Target, an ATP-binding protein from Pseudomonadota: MNIQIADITLHIDESLDAENRARIETAIRAVDGVVSVHAQTDRPHLMIVGYNPEKTSSAAILEAATAQGIHAELIGL

Starting antibody Fv, with heavy (HC) and light (LC) chains each numbered sequentially: VH: DVHLQESGPGLVKPSQSLSLTCYVTGYSITSEYVWTWIRQFPGNKLEWMGYIIDDGNTNYNPSLKNRISITRDTSKNQFFLKLNSVTAEDTASYYCAARYYPKRPSKHYWGQGTTLTVSS VL: QIVLTQSPAIMSASPGEKVTLTCSASSTVSSSHLYWYQQKPGSSPKLWIYSASNLASGVPARFSGSGSGTSYSLTISSLEAEDGASYFCHQQNTNPPTFGGGTKLEIK

All structures and outcomes here are computed predictions, and none has been measured.

## Design 1

The mutation is HC D55Y, and predicted binding is greatly improved relative to the starting design. In CDR-H2, HC Asp55 has no stable contact, whereas tyrosine lies against target Gln40, Asp42 and Arg43 and hydrogen-bonds to Asp42. Elsewhere, HC Arg99 and Arg104 gain salt bridges to target Glu73 and Asp13, respectively, and HC Tyr51 bonds to target Thr9. The longer reach may help settle the whole interface. The mutation is carried forward.

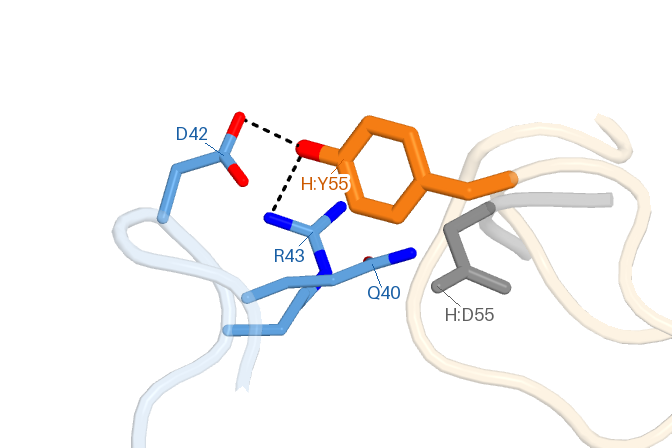
HC D55Y by target Gln40, Asp42 and Arg43, with the old binder laid onto the new pose (old side chain gray, new one orange, target blue). The close-ups each come from a single predicted structure, whose polar contacts are dashed; a bond that most other predictions lack is treated as absent in the text.

## Design 2

The predicted outcome of HC R99K for target engagement is a large loss. Lysine at this CDR-H3 position still touches the target's last residue, Leu77, and bonds to the backbone there, but the salt bridge to Glu73 disappears. LC Gln92 also loses a bond to the target's Leu74 backbone. Since the charge is conserved, arginine's reach and multiple hydrogen-bond donors probably matter.

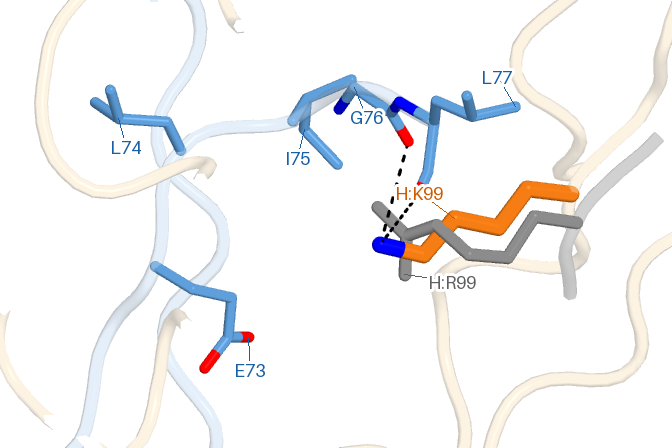
HC R99K beside target residues Glu73 through Leu77.

## Design 3

HC Y55Q + Y101F makes the binder bind much worse in the prediction. HC Gln55 retains only target Arg43 as a partner. In CDR-H3, phenylalanine stays against target His11 and Ile75, but loses Leu46 and, lacking a hydroxyl, the hydrogen bond to Arg43. Both mutations thin the contacts around target Arg43, and this design cannot separate their effects.

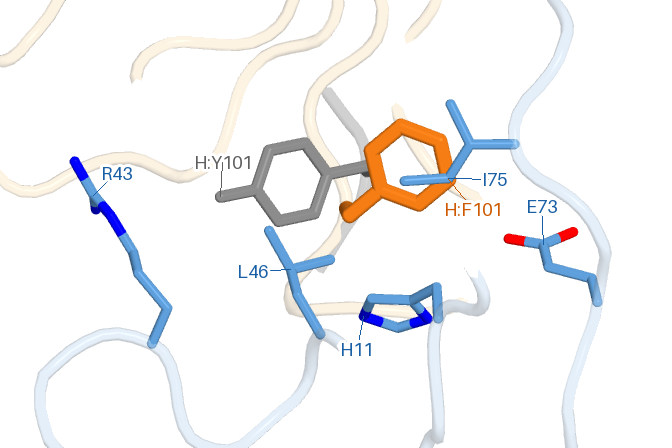
HC Y101F with target His11, Arg43, Leu46, Glu73 and Ile75.

## Design 4

For HC T36S + Y101E, predicted binding is far lower. HC Thr36 in CDR-H1 only grazes target Gly76 and Leu77, while HC Tyr101 covers target His11, Leu46 and Ile75. The variant cannot be placed reliably, so its contacts are unknown. A carboxylate plausibly suits that largely nonpolar patch poorly, though the serine may contribute.

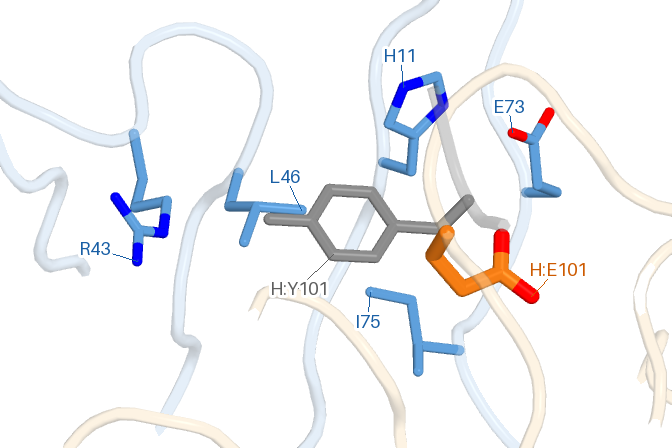
HC Y101E near target His11, Arg43, Leu46, Glu73 and Ile75.

## Design 5

HC Y51R is predicted to hinder binding severely. HC Tyr51 in CDR-H2 hydrogen-bonds to Thr9 on a target strand and rests against Ile75 and Gly76. With arginine, no dependable pose emerges, so contacts cannot explain the loss. Its broad guanidinium group may be hard to accommodate here.

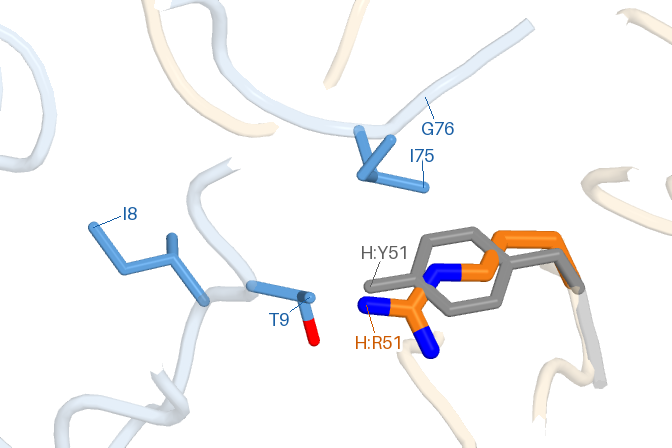
HC Y51R, with the variant laid onto the earlier design's pose, by target Ile8, Thr9, Ile75 and Gly76.

## Design 6

With HC Y101D, the binder is expected to bind far less tightly. The modelled complex is again too uncertain to read, but this time the loss belongs to HC position 101 alone. Short, charged aspartate presumably cannot replace a ring lying across target His11, Leu46 and Ile75. Design 1 remains the best design so far.

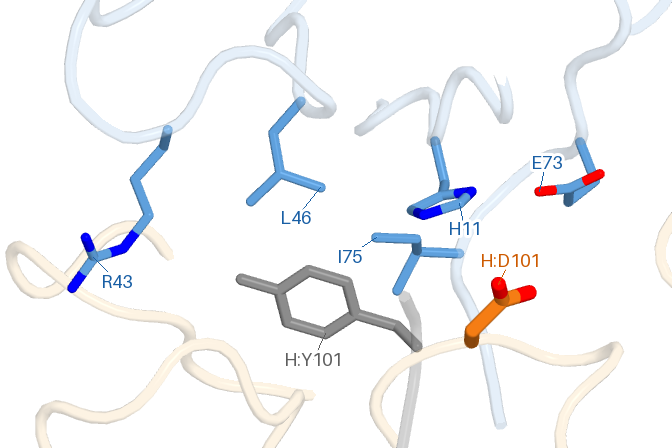
HC Y101D near target His11, Arg43, Leu46, Glu73 and Ile75.

## Design 7

The mutations are HC H108R + LC N95Y, and predicted binding is improved relative to the best design so far. In CDR-H3, HC His108 hardly reaches target Leu77, whereas the longer arginine lies against it and bonds to its backbone. In CDR-L3, tyrosine keeps asparagine's contacts with target Ile8 and Ser58, adds packing against Ser58 and Leu74, and bonds to the Ile75 backbone. HC Tyr55 also trades target Asp42 for Leu46 and Ile48. Either larger side chain could supply the gain, and both are kept.

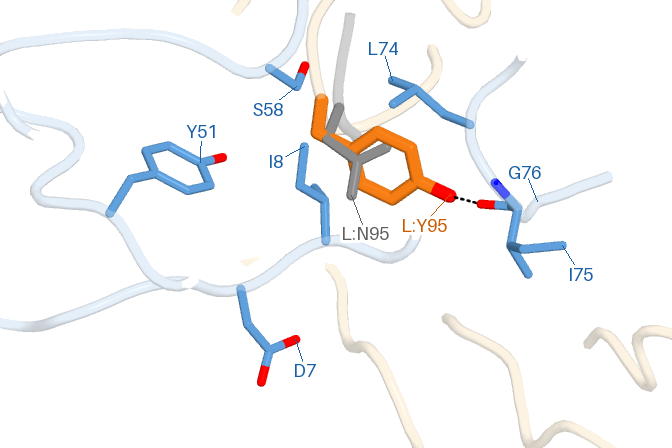
LC N95Y among target Asp7, Ile8, Tyr51, Ser58, Leu74, Ile75 and Gly76.

## Design 8

The computed outcome of HC Y51I + Y101P is a loss of engagement. HC Ile51 preserves the packing against target Ile75 and Gly76. HC Pro101 keeps target Ile75 but gives up His11 and Leu46, and HC Tyr55 loses target Leu46 and Ile48. Reduced coverage of the target's strands is a likely cause, although neither mutation is tested alone.

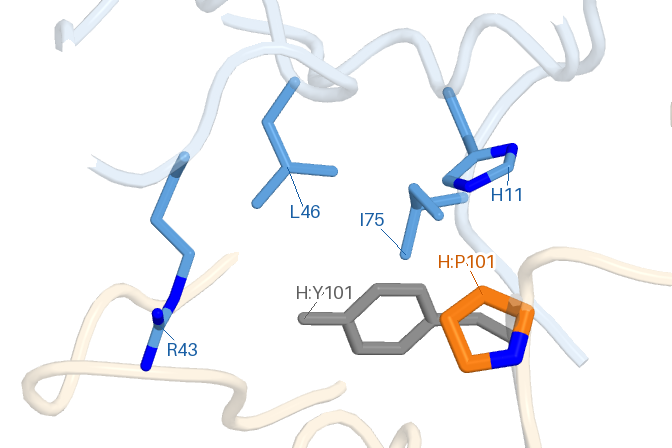
HC Y101P with target His11, Arg43, Leu46 and Ile75.

## Design 9

LC H33Y + T94W makes the binder bind the target better in the prediction. In CDR-L1, tyrosine keeps histidine's contacts with target Leu62 and Glu73, and adds packing and a hydrogen bond to the backbone at Ala72. In CDR-L3, threonine merely brushes the start of a target helix, while tryptophan's broad ring lies against Ser57 and Ala59. Together these additions appear to outweigh the loss of HC Arg99's bonds to target Glu73 and Gly76. Both mutations are carried forward.

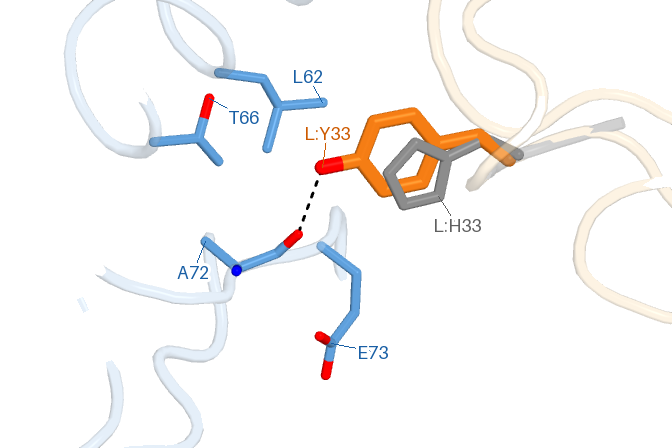
LC H33Y beside target Leu62, Thr66, Ala72 and Glu73.

## Design 10

For HC R99S + LC Y33F, predicted binding is much lower. HC Ser99 is too short to hold target Leu77 and makes no lasting contact. LC Phe33 keeps target Leu62 and Glu73 but loses both the packing and the hydrogen bond at Ala72. Design 2 makes the arginine a strong suspect, but the missing hydroxyl may count too.

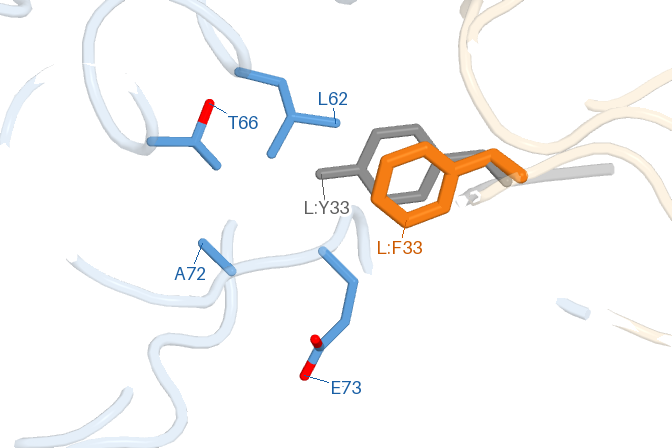
LC Y33F beside target Leu62, Thr66, Ala72 and Glu73.

## Design 11

HC Y55D + R104L is predicted to be roughly binding-neutral. HC Asp55 replaces tyrosine's packing against target Gln40, Arg43, Leu46 and Ile48 with a salt bridge to Arg43. In CDR-H3, HC Leu104 still touches target Glu73 but cannot form arginine's salt bridges to Asp13 and Glu73. Reversing the mutation of Design 1 thus costs little in this pairing, perhaps because the new salt bridge compensates or later additions now steady the complex. Neither mutation is kept.

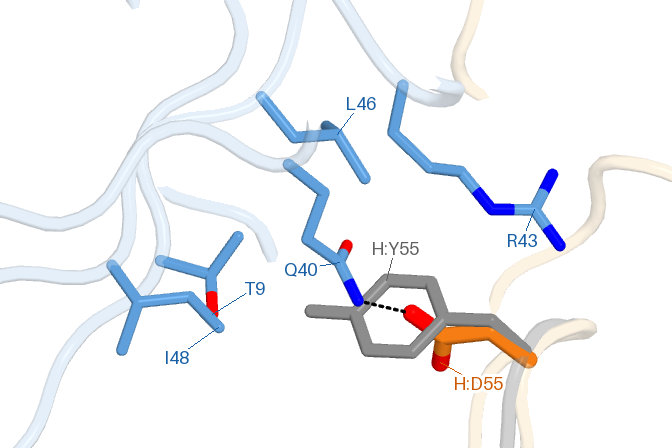
HC Y55D with target Thr9, Gln40, Arg43, Leu46 and Ile48.

## Design 12

With LC Q92H + Y95F, the binder is expected to bind about as tightly. In CDR-L3, histidine exchanges glutamine's hold on target Gly76 and Leu77 for contact with Leu74. LC Phe95 preserves the packing against target Ile8 and the main-chain bond to Ser58, suggesting the hydroxyl is dispensable. HC Arg99 lets go of the target's Leu77 backbone but regains Glu73 and Gly76, which may balance the losses. The pair is not carried forward.

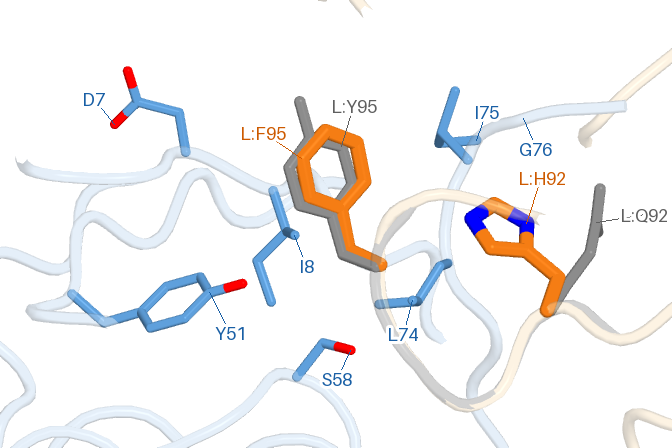
LC Q92H + Y95F among target Asp7, Ile8, Tyr51, Ser58, Leu74, Ile75 and Gly76.

## Design 13

The mutations are HC R104Y + R108G, and predicted binding is essentially unchanged relative to the best design so far. HC Tyr104 rests against target Glu73 without either salt bridge, and HC Gly108 has no side chain to reach target Leu77. Those salt bridges again look expendable, possibly because water competes for exposed charges. The result also hints that LC Tyr95 matters more in Design 7, though HC Tyr104 could be masking a loss. Both arginines stay.

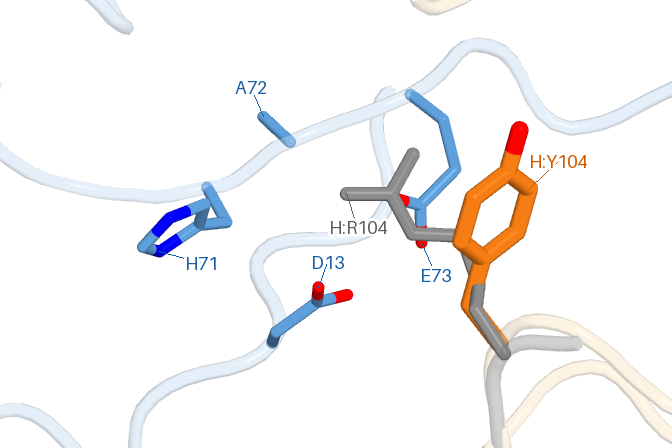
HC R104Y near target Asp13, His71, Ala72 and Glu73.

## Design 14

The predicted outcome of HC Y55Q is no appreciable change in engagement. Glutamine loses target Leu46 and Ile48, keeps Gln40 and Arg43, and hydrogen-bonds to Asp42. HC Glu32 and Tyr101 also gain bonds to target Arg43, so polar contacts seem to replace the lost packing. This points toward HC Y101F as the costly mutation in Design 3, although the background differs. HC Tyr55 is retained.

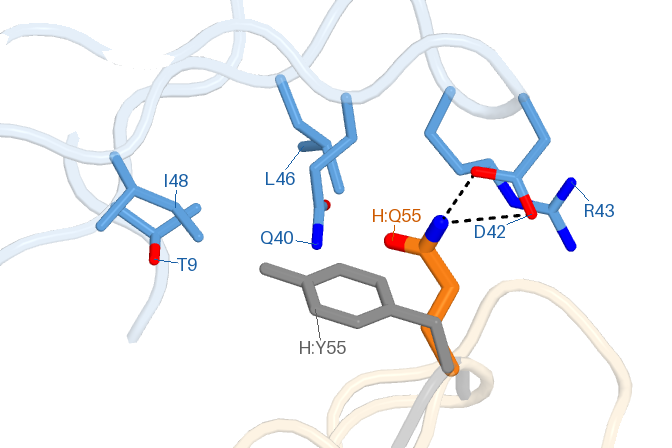
HC Y55Q with target Thr9, Gln40, Asp42, Arg43, Leu46 and Ile48.

## Design 15

HC Y51K makes the binder bind little differently in the prediction. Lysine keeps the hydrogen bond to target Thr9 but loses Ile75 and Gly76. Meanwhile HC Trp48 meets target Gly76, and HC Asn59 bonds to target Asp7 and Thr9. Positive charge alone therefore seems not to explain Design 5: lysine's slimmer tip may fit better, or the newer background may be more forgiving. The mutation is not kept.

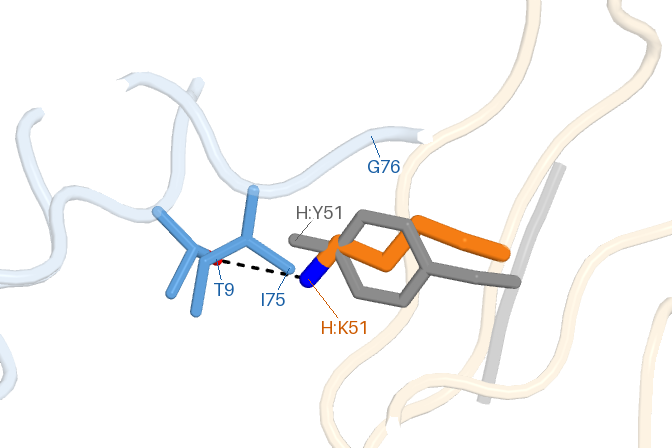
HC Y51K by target Thr9, Ile75 and Gly76.

## What the predictions favor

The best design overall is Design 9, which carries HC D55Y + H108R and LC H33Y + T94W + N95Y. It has a confidently modelled interface and is predicted to bind far better than the start.

Its sequence: VH: DVHLQESGPGLVKPSQSLSLTCYVTGYSITSEYVWTWIRQFPGNKLEWMGYIIDYGNTNYNPSLKNRISITRDTSKNQFFLKLNSVTAEDTASYYCAARYYPKRPSKRYWGQGTTLTVSS VL: QIVLTQSPAIMSASPGEKVTLTCSASSTVSSSYLYWYQQKPGSSPKLWIYSASNLASGVPARFSGSGSGTSYSLTISSLEAEDGASYFCHQQNWYPPTFGGGTKLEIK

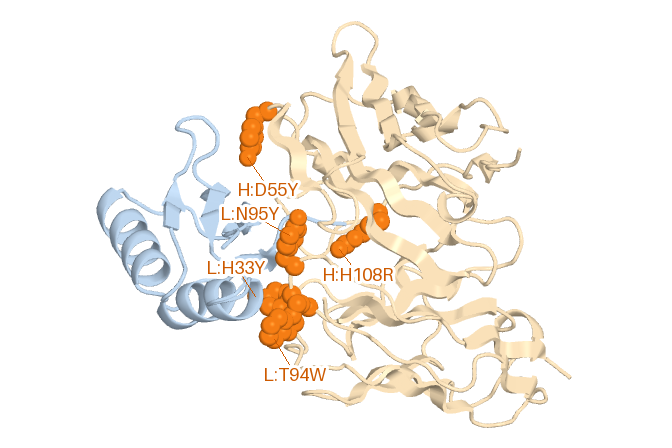
The whole final complex, with the target pale blue, the binder pale orange and side chains that differ from the start as orange spheres.

The predictions favor a binder that surrounds the target's terminal Ile75, Gly76 and Leu77. Arginine is preferred at HC 99, where it bonds to the backbone of this segment, and tyrosine at HC 101, where it spans target His11, Leu46 and Ile75. On the light chain, they favor aromatic side chains introduced in combination: LC Tyr33 by target Leu62 and Ala72, LC Trp94 by target Ser57 and Ala59, and tyrosine or phenylalanine at LC 95 by target Ile8.

Other positions allow more freedom. Tyrosine at HC 55 brings a large early gain in predicted binding, yet the improved binder tolerates glutamine or, in one pairing, aspartate facing target Arg43. HC 51 accepts tyrosine or lysine, both bonding to target Thr9, and the arginines at HC 104 and 108 appear replaceable.

The predictions argue against arginine at HC 51, shorter side chains at HC 99 and acidic ones at HC 101. Even conservative swaps deserve caution at those last two positions, since every design that alters either is predicted to bind worse.